Scientist: The target is a bacterial thioesterase domain-containing protein: MSIIELLGLKTTLISAEKTIVSVSVSDKLMQPYGIVHGGVNALLAETAASLGAKATLPPEYIPVGVDIQTHHLKAVSAGHLIATAEPINIGHSIQVWSVTIHEQTANIVTSFSTVTIKCQKNNK

The starting antibody Fv, numbered sequentially along each chain, is: VH: QVQLVQSGAEVKKPGASVKVSCKAFGYTFTDYDMHWVRQAPGQGLEWVGWISKDGRFTNYAQKFQGRVTMTRDTSISTAYMELSRLRSDDTAVYYCARDDRYEMILVIWGQGTMVTVSS VL: DIQMTQSPSSVSASVGDRVTIACRASESVDAGLNWYQQRPGKAPQLLIYASDILASGVPSRFSGSGSGTDFTLTINSLQPEDFATYYCQQLLRFPATFGGGTKLEIK

A model of the two together, with the target as the first chain:
């Protein structure tokens, strides 16, 4: 079972122009203080950016994460987190994506990331 | 209030073009993408296409590729859909619909514009 | 393109009934499945998105379920205002596609 399935991540749009991944806030996402663990923001961002990058690539290529910078802007304790990935630069070998995470109910931005993706042929 | 107001009904002959406008009120126009959806009389909904909030990207359903152009004019908060080489089966109500910025869902709809194509 | 098949095409029911409407995708759409209601002469309105999330202001008698290829809209305890046509729509991948619609009529 992948971490995507374990945590209940859902995909609602995949395209080269925009990719959207969401998760319902639940106890399995929490840190001890009753708020969502900051690492969930990075996980959502990496996932959304990787799916977007894949959508730009021929079937035999895979996106591989190189770097991620995540800013945790607001604490979240309930609702739904929505990660929206948009391309900043789509190079032949290297892509950069921005990912904005908002909480659906309050409609506020809770995290922002930049994700660097290397595109490589799937040899195995 | 958030509202989309579309241009009035049009009657066109086969082979002509039509350009439908969709003026936005009550929100920051450049923060949201726009979709276009049509409905032939007595028929279901059919997605025509989408234009991104900054106009950099468009995506059109295959059957309209080459005949439809979507644009937006941020100075007057207005989106446009132009359909060329009209034929009788293009007769439909055409809706603009705004997404919710992040989730690509069609939340706010215009009132619809009837386009009738007849000889 | 991803084809969306709704069933049934129409259903007759009474106020207070429970109704289910099915939607099947020709390939997986993950959770990228929305439901819209259209009353006669009106523009469509969003009911459910991401397969099972109620849109703002939608009564709790509406619910959605499913993922991948098979999805269901359920309406518990029908009200007079629920007699309308219902459409599923995928937007996991461009181009977005709608199901053919299900007309819900009063018996």

Colleague: Every structure and effect on binding here is computed, not measured.

Scientist: With H: and L: marking the heavy and light chains, and target residues unprefixed, what do L:I53L in CDR-L2 and L:L91Q in CDR-L3 do?

Colleague: They are expected to help, and this design becomes the template, the running best. Either side chain at L:53 rests against H80. Glutamine at L:91 trades leucine's contact with L13 for a hydrogen bond to the T12 backbone, and L:L92 gains a backbone bond to T12. Polar pairing may suit this target strand, though neither substitution is tested alone.

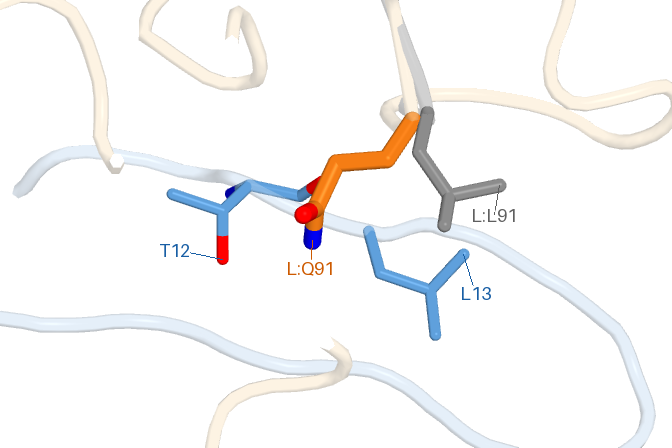
L:L91Q beside T12 and L13, with the old side chain gray, the new one orange and target residues blue. Each close-up shows one of several predicted models, with close polar atoms joined by dashes; the text goes by what most predictions agree on, which may be fewer bonds.

Scientist: What about H:W50R in CDR-H2 with H:M104R in CDR-H3?

Colleague: The modelled interface deteriorates sharply, so the template stays. H:R50 forms a salt bridge with E17, where tryptophan packed. H:R104 still touches L13 but brings positive charge near K18, whose salt bridge with H:D33 disappears. Repulsion and lost aromatic packing plausibly outweigh the new pairing.

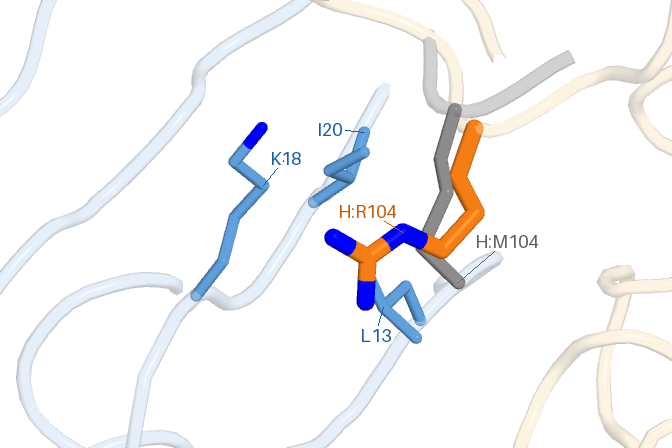
H:M104R with target residues L13, K18 and I20.

Scientist: And L:D52N in CDR-L2 with L:R93T in CDR-L3?

Colleague: That design is much less likely to bind, by the model, and is dropped. Neutral asparagine cannot keep aspartate's salt bridge with K10, and the L:L92 bond to T12 also goes. Both residues at L:93 only graze I14, so the lost charge pair is the likelier cause.

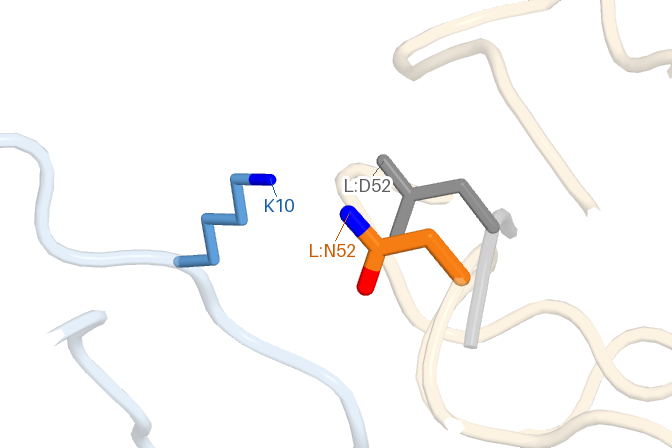
L:D52N with target residue K10.

Scientist: What does L:D30N do in CDR-L1?

Colleague: It is expected to help and joins the template. Asparagine, like aspartate, touches T11 and hydrogen-bonds to its backbone. Elsewhere, the L:A50 backbone gains a bond to K10, and H:E103 moves from I82 to I20. Removing the charge may let the loops settle differently, but the local contacts don't explain the gain.

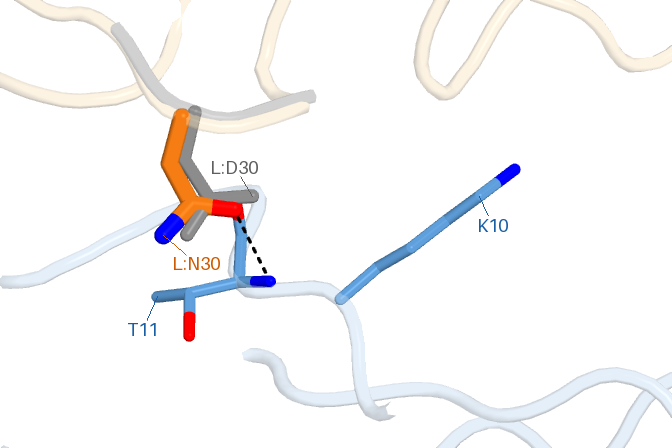
L:D30N with target residues K10 and T11.

Scientist: How do L:S51H in CDR-L2 and L:R93P fare?

Colleague: They are expected to hurt badly, and neither is kept. Faint contacts with K10 and I14, respectively, vanish, and the antibody shifts on the target. H:E103 loses a hydrogen bond to T12, and H:Y102 leaves V109. Histidine's bulk or proline's rigid backbone could reshape a loop, even from the fringe of the interface.

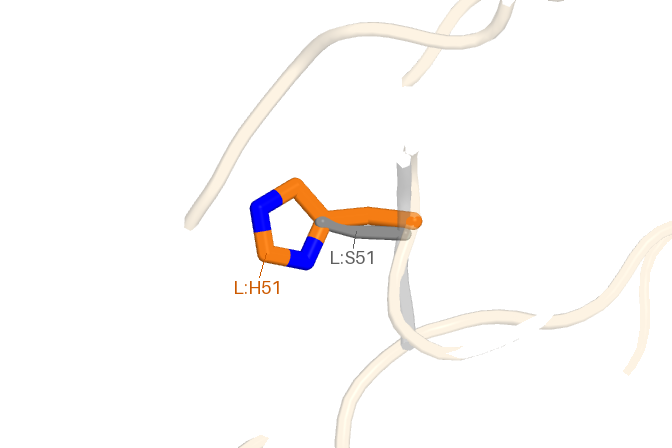
L:S51H, with the old binder overlaid on the new pose and no target residue near enough to draw.

Scientist: Suppose we pair H:E103L in CDR-H3 with L:A31Y in CDR-L1?

Colleague: The modelled interface is about as good, so the template stands. Leucine gives up glutamate's T12 bond and I20 contact to lie against I82. Tyrosine keeps alanine's K10 contact and backbone bond with T11, while L:A50 loses its bond to K10. Hydrophobic packing may offset the polar losses.

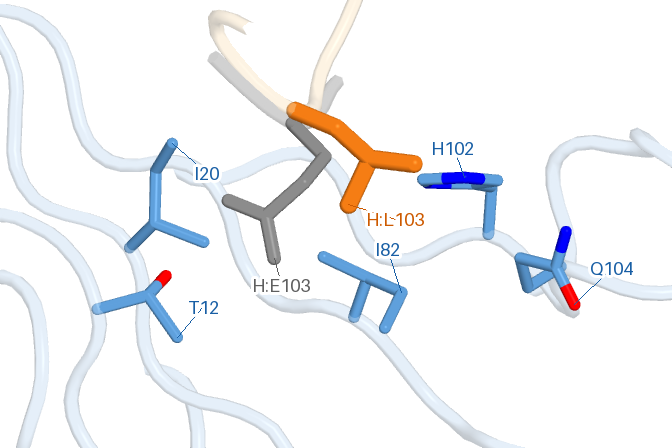
H:E103L with target residues T12, I20, I82, H102 and Q104.

Scientist: And H:E103T together with H:M104F?

Colleague: This design is more likely to bind, by the model, and becomes the template. Threonine also exchanges T12 and I20 for I82. Phenylalanine retains methionine's contact with L13 and reaches K18. An uncharged ring can lie along lysine's hydrocarbon stem, where arginine brings like charges together. That may contribute, although the two substitutions cannot be separated.

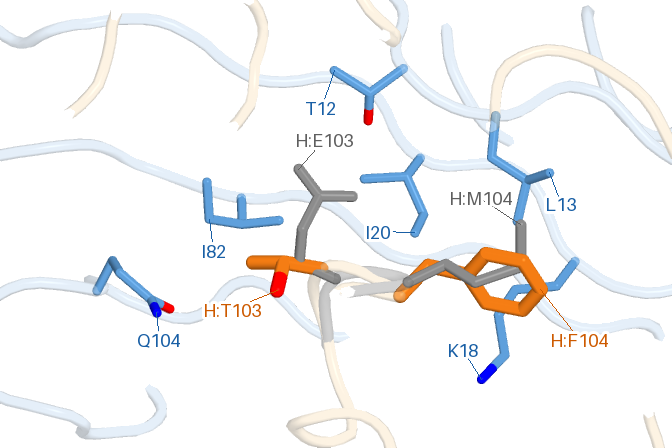
H:E103T and H:M104F with target residues T12, L13, K18, I20, I82 and Q104.

Scientist: What happens with L:L92G in CDR-L3?

Colleague: Predicted binding hardly changes, and leucine stays. Glycine loses the packing along T11 to I14 and the backbone bond to T12, keeping only the backbone bond to I14. L:N30 also loses its T11 bond, while H:F104 gains I20. The contacts don't explain why so much loss is tolerated.

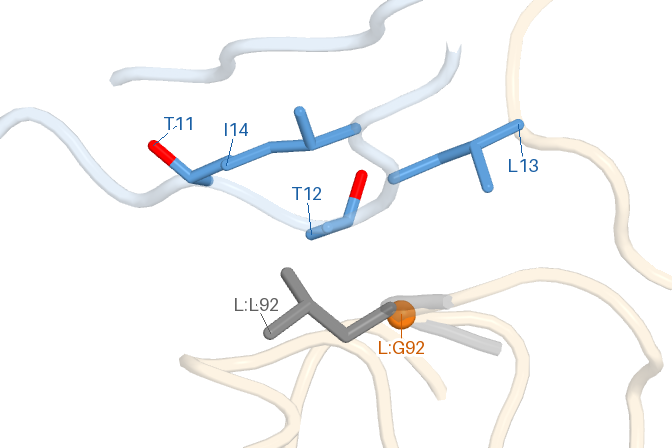
L:L92G with target residues T11, T12, L13 and I14.

Scientist: Back in CDR-L1, what about L:N30Y?

Colleague: It is expected neither to help nor to hurt, so it isn't adopted. Tyrosine touches T11 without asparagine's hydrogen bond, and H:F104 again reaches I20. That bond looks dispensable, which fits the idea that the earlier gain here comes from removing negative charge.

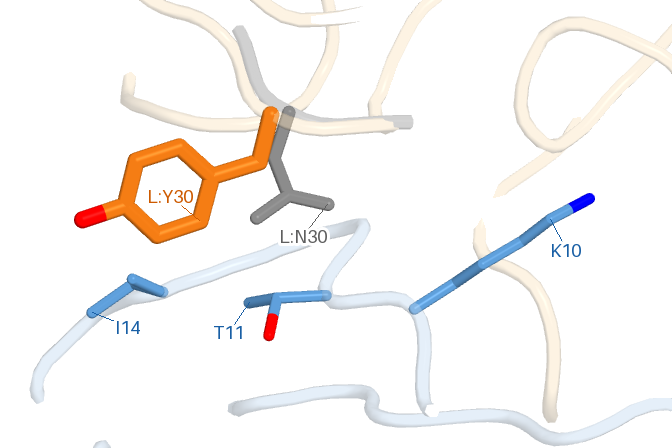
L:N30Y with target residues K10, T11 and I14.

Scientist: How about H:F57E in CDR-H2 with L:Q91H?

Colleague: The modelled interface deteriorates greatly, and the template holds. Phenylalanine lies against E17 and P87, whereas glutamate loses P87 and puts a negative charge beside E17. Histidine preserves glutamine's bond to the T12 backbone, though L:L92 loses its own. I suspect repulsion and the missing ring, without ruling out histidine.

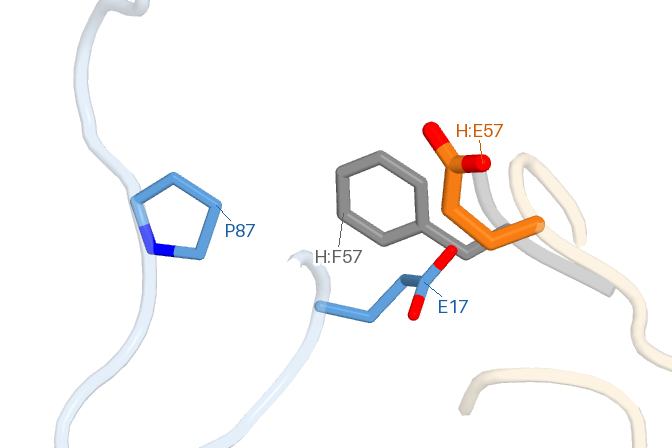
H:F57E with target residues E17 and P87.

Scientist: What comes of H:D100E in CDR-H3 with L:F94L in CDR-L3?

Colleague: The design is about as likely to bind, by the model, and is set aside. The longer glutamate loses aspartate's hydrogen bond to Q104, while leucine contacts L13 instead of phenylalanine's partner, S15. Either both changes matter little or they cancel.

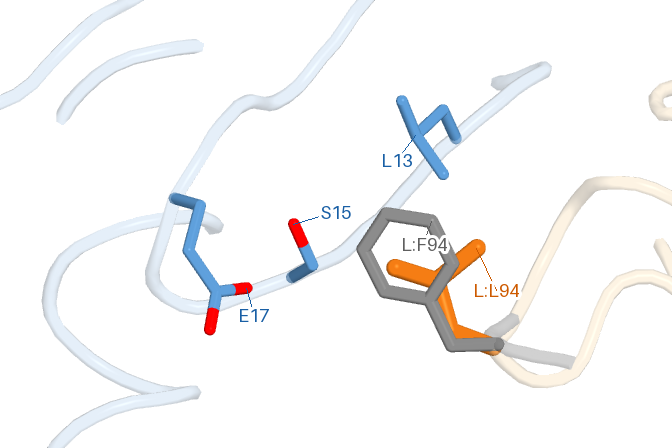
L:F94L with target residues L13, S15 and E17.

Scientist: And L:N30S with the reversion L:L53I?

Colleague: No real change is expected, and the template remains. Serine keeps the bond to T11's backbone but loses the packing there, isoleucine meets H80 as leucine does, and H:F104 picks up I20. It seems L:30 accepts several neutral residues, and L:53 either branched hydrocarbon.

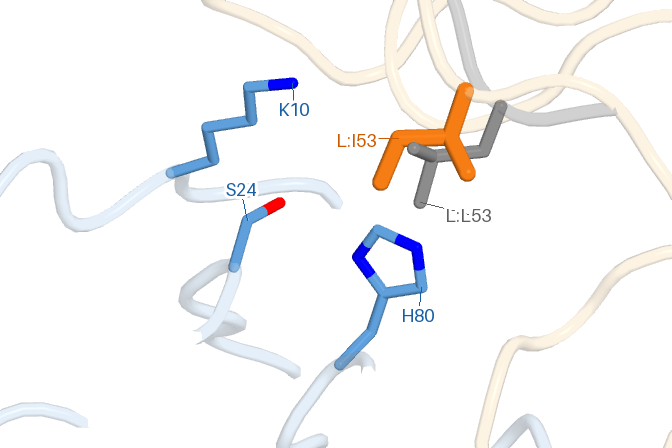
L:L53I with target residues K10, S24 and H80.

Scientist: What do L:G32T in CDR-L1 and L:L53T do?

Colleague: They are expected to hurt and are not carried forward. L:T32 presses against T12, which glycine only brushes, and L:T53 loses H80. The heavy chain gains some contacts but loses the H:K53 salt bridge with E86 and the H:Y102 backbone bond to T84. Added bulk at L:32 or reduced packing at L:53 may disturb how both chains sit.

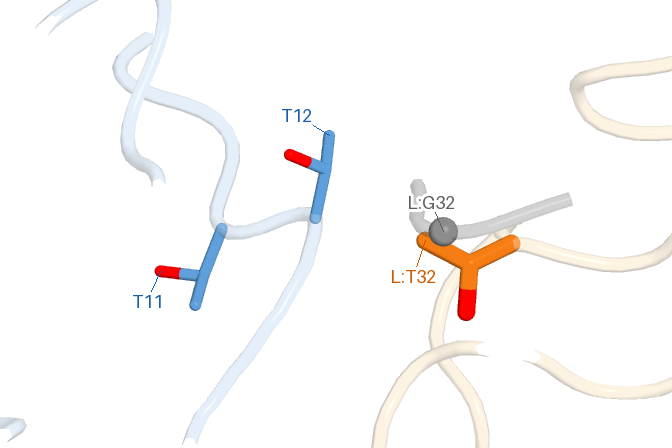
L:G32T with target residues T11 and T12.

Scientist: And L:L53A with L:Q91G?

Colleague: Binding is far less likely, by the model, so the template is unchanged. Alanine no longer reaches H80, and glycine lacks the side chain that bonds to T12. L:L92 loses its T12 bond too, and H:Y102 trades T84 and T100 for I82 and N107. Trimming both side chains probably removes support for the wider interface.

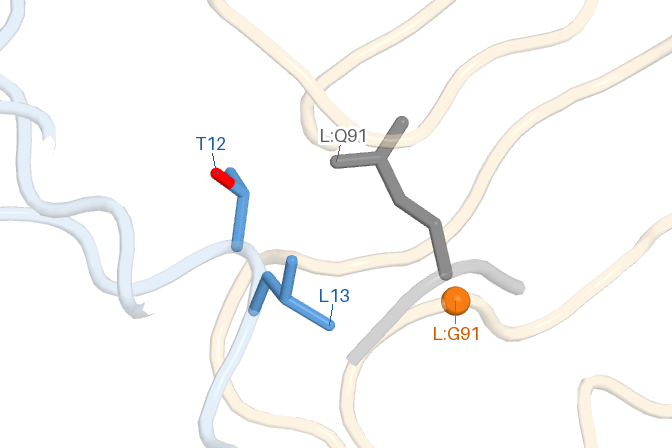
L:Q91G with target residues T12 and L13.

Scientist: Which design is best overall?

Colleague: The one carrying L:D30N, L:I53L, L:L91Q, H:E103T and H:M104F. Its interface is confidently predicted, and by the model it is far more likely to bind than the starting antibody: VH: QVQLVQSGAEVKKPGASVKVSCKAFGYTFTDYDMHWVRQAPGQGLEWVGWISKDGRFTNYAQKFQGRVTMTRDTSISTAYMELSRLRSDDTAVYYCARDDRYTFILVIWGQGTMVTVSS VL: DIQMTQSPSSVSASVGDRVTIACRASESVNAGLNWYQQRPGKAPQLLIYASDLLASGVPSRFSGSGSGTDFTLTINSLQPEDFATYYCQQQLRFPATFGGGTKLEIK

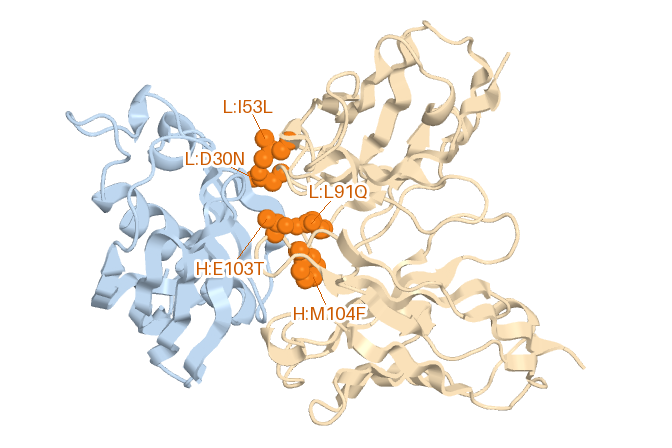
The final complex, with the target pale blue, the binder pale orange and side chains that differ from the start as orange spheres.

Scientist: So what does this target want from a binder?

Colleague: The predictions favor hydrogen bonds along the K10 to I14 strand, from the backbones of L:A31 and L:L92 and a polar side chain such as L:Q91. They favor complementary charges, with L:D52 facing K10, H:D33 facing K18 and H:K53 facing E86, but a neutral residue at L:30. Packing comes from aromatics at H:50 and H:57 against E17, H:Y102 against T100 and H102, and H:F104 against L13 and K18, alongside H:T103 on I82 and a branched hydrophobic residue at L:53 on H80.

They disfavor like charges beside K18 or E17, neutralizing L:D52, shrinking L:53 and L:91, and possibly bulk at L:32 or L:51 or proline at L:93. Those warnings all come from paired substitutions, so each position's share remains an inference.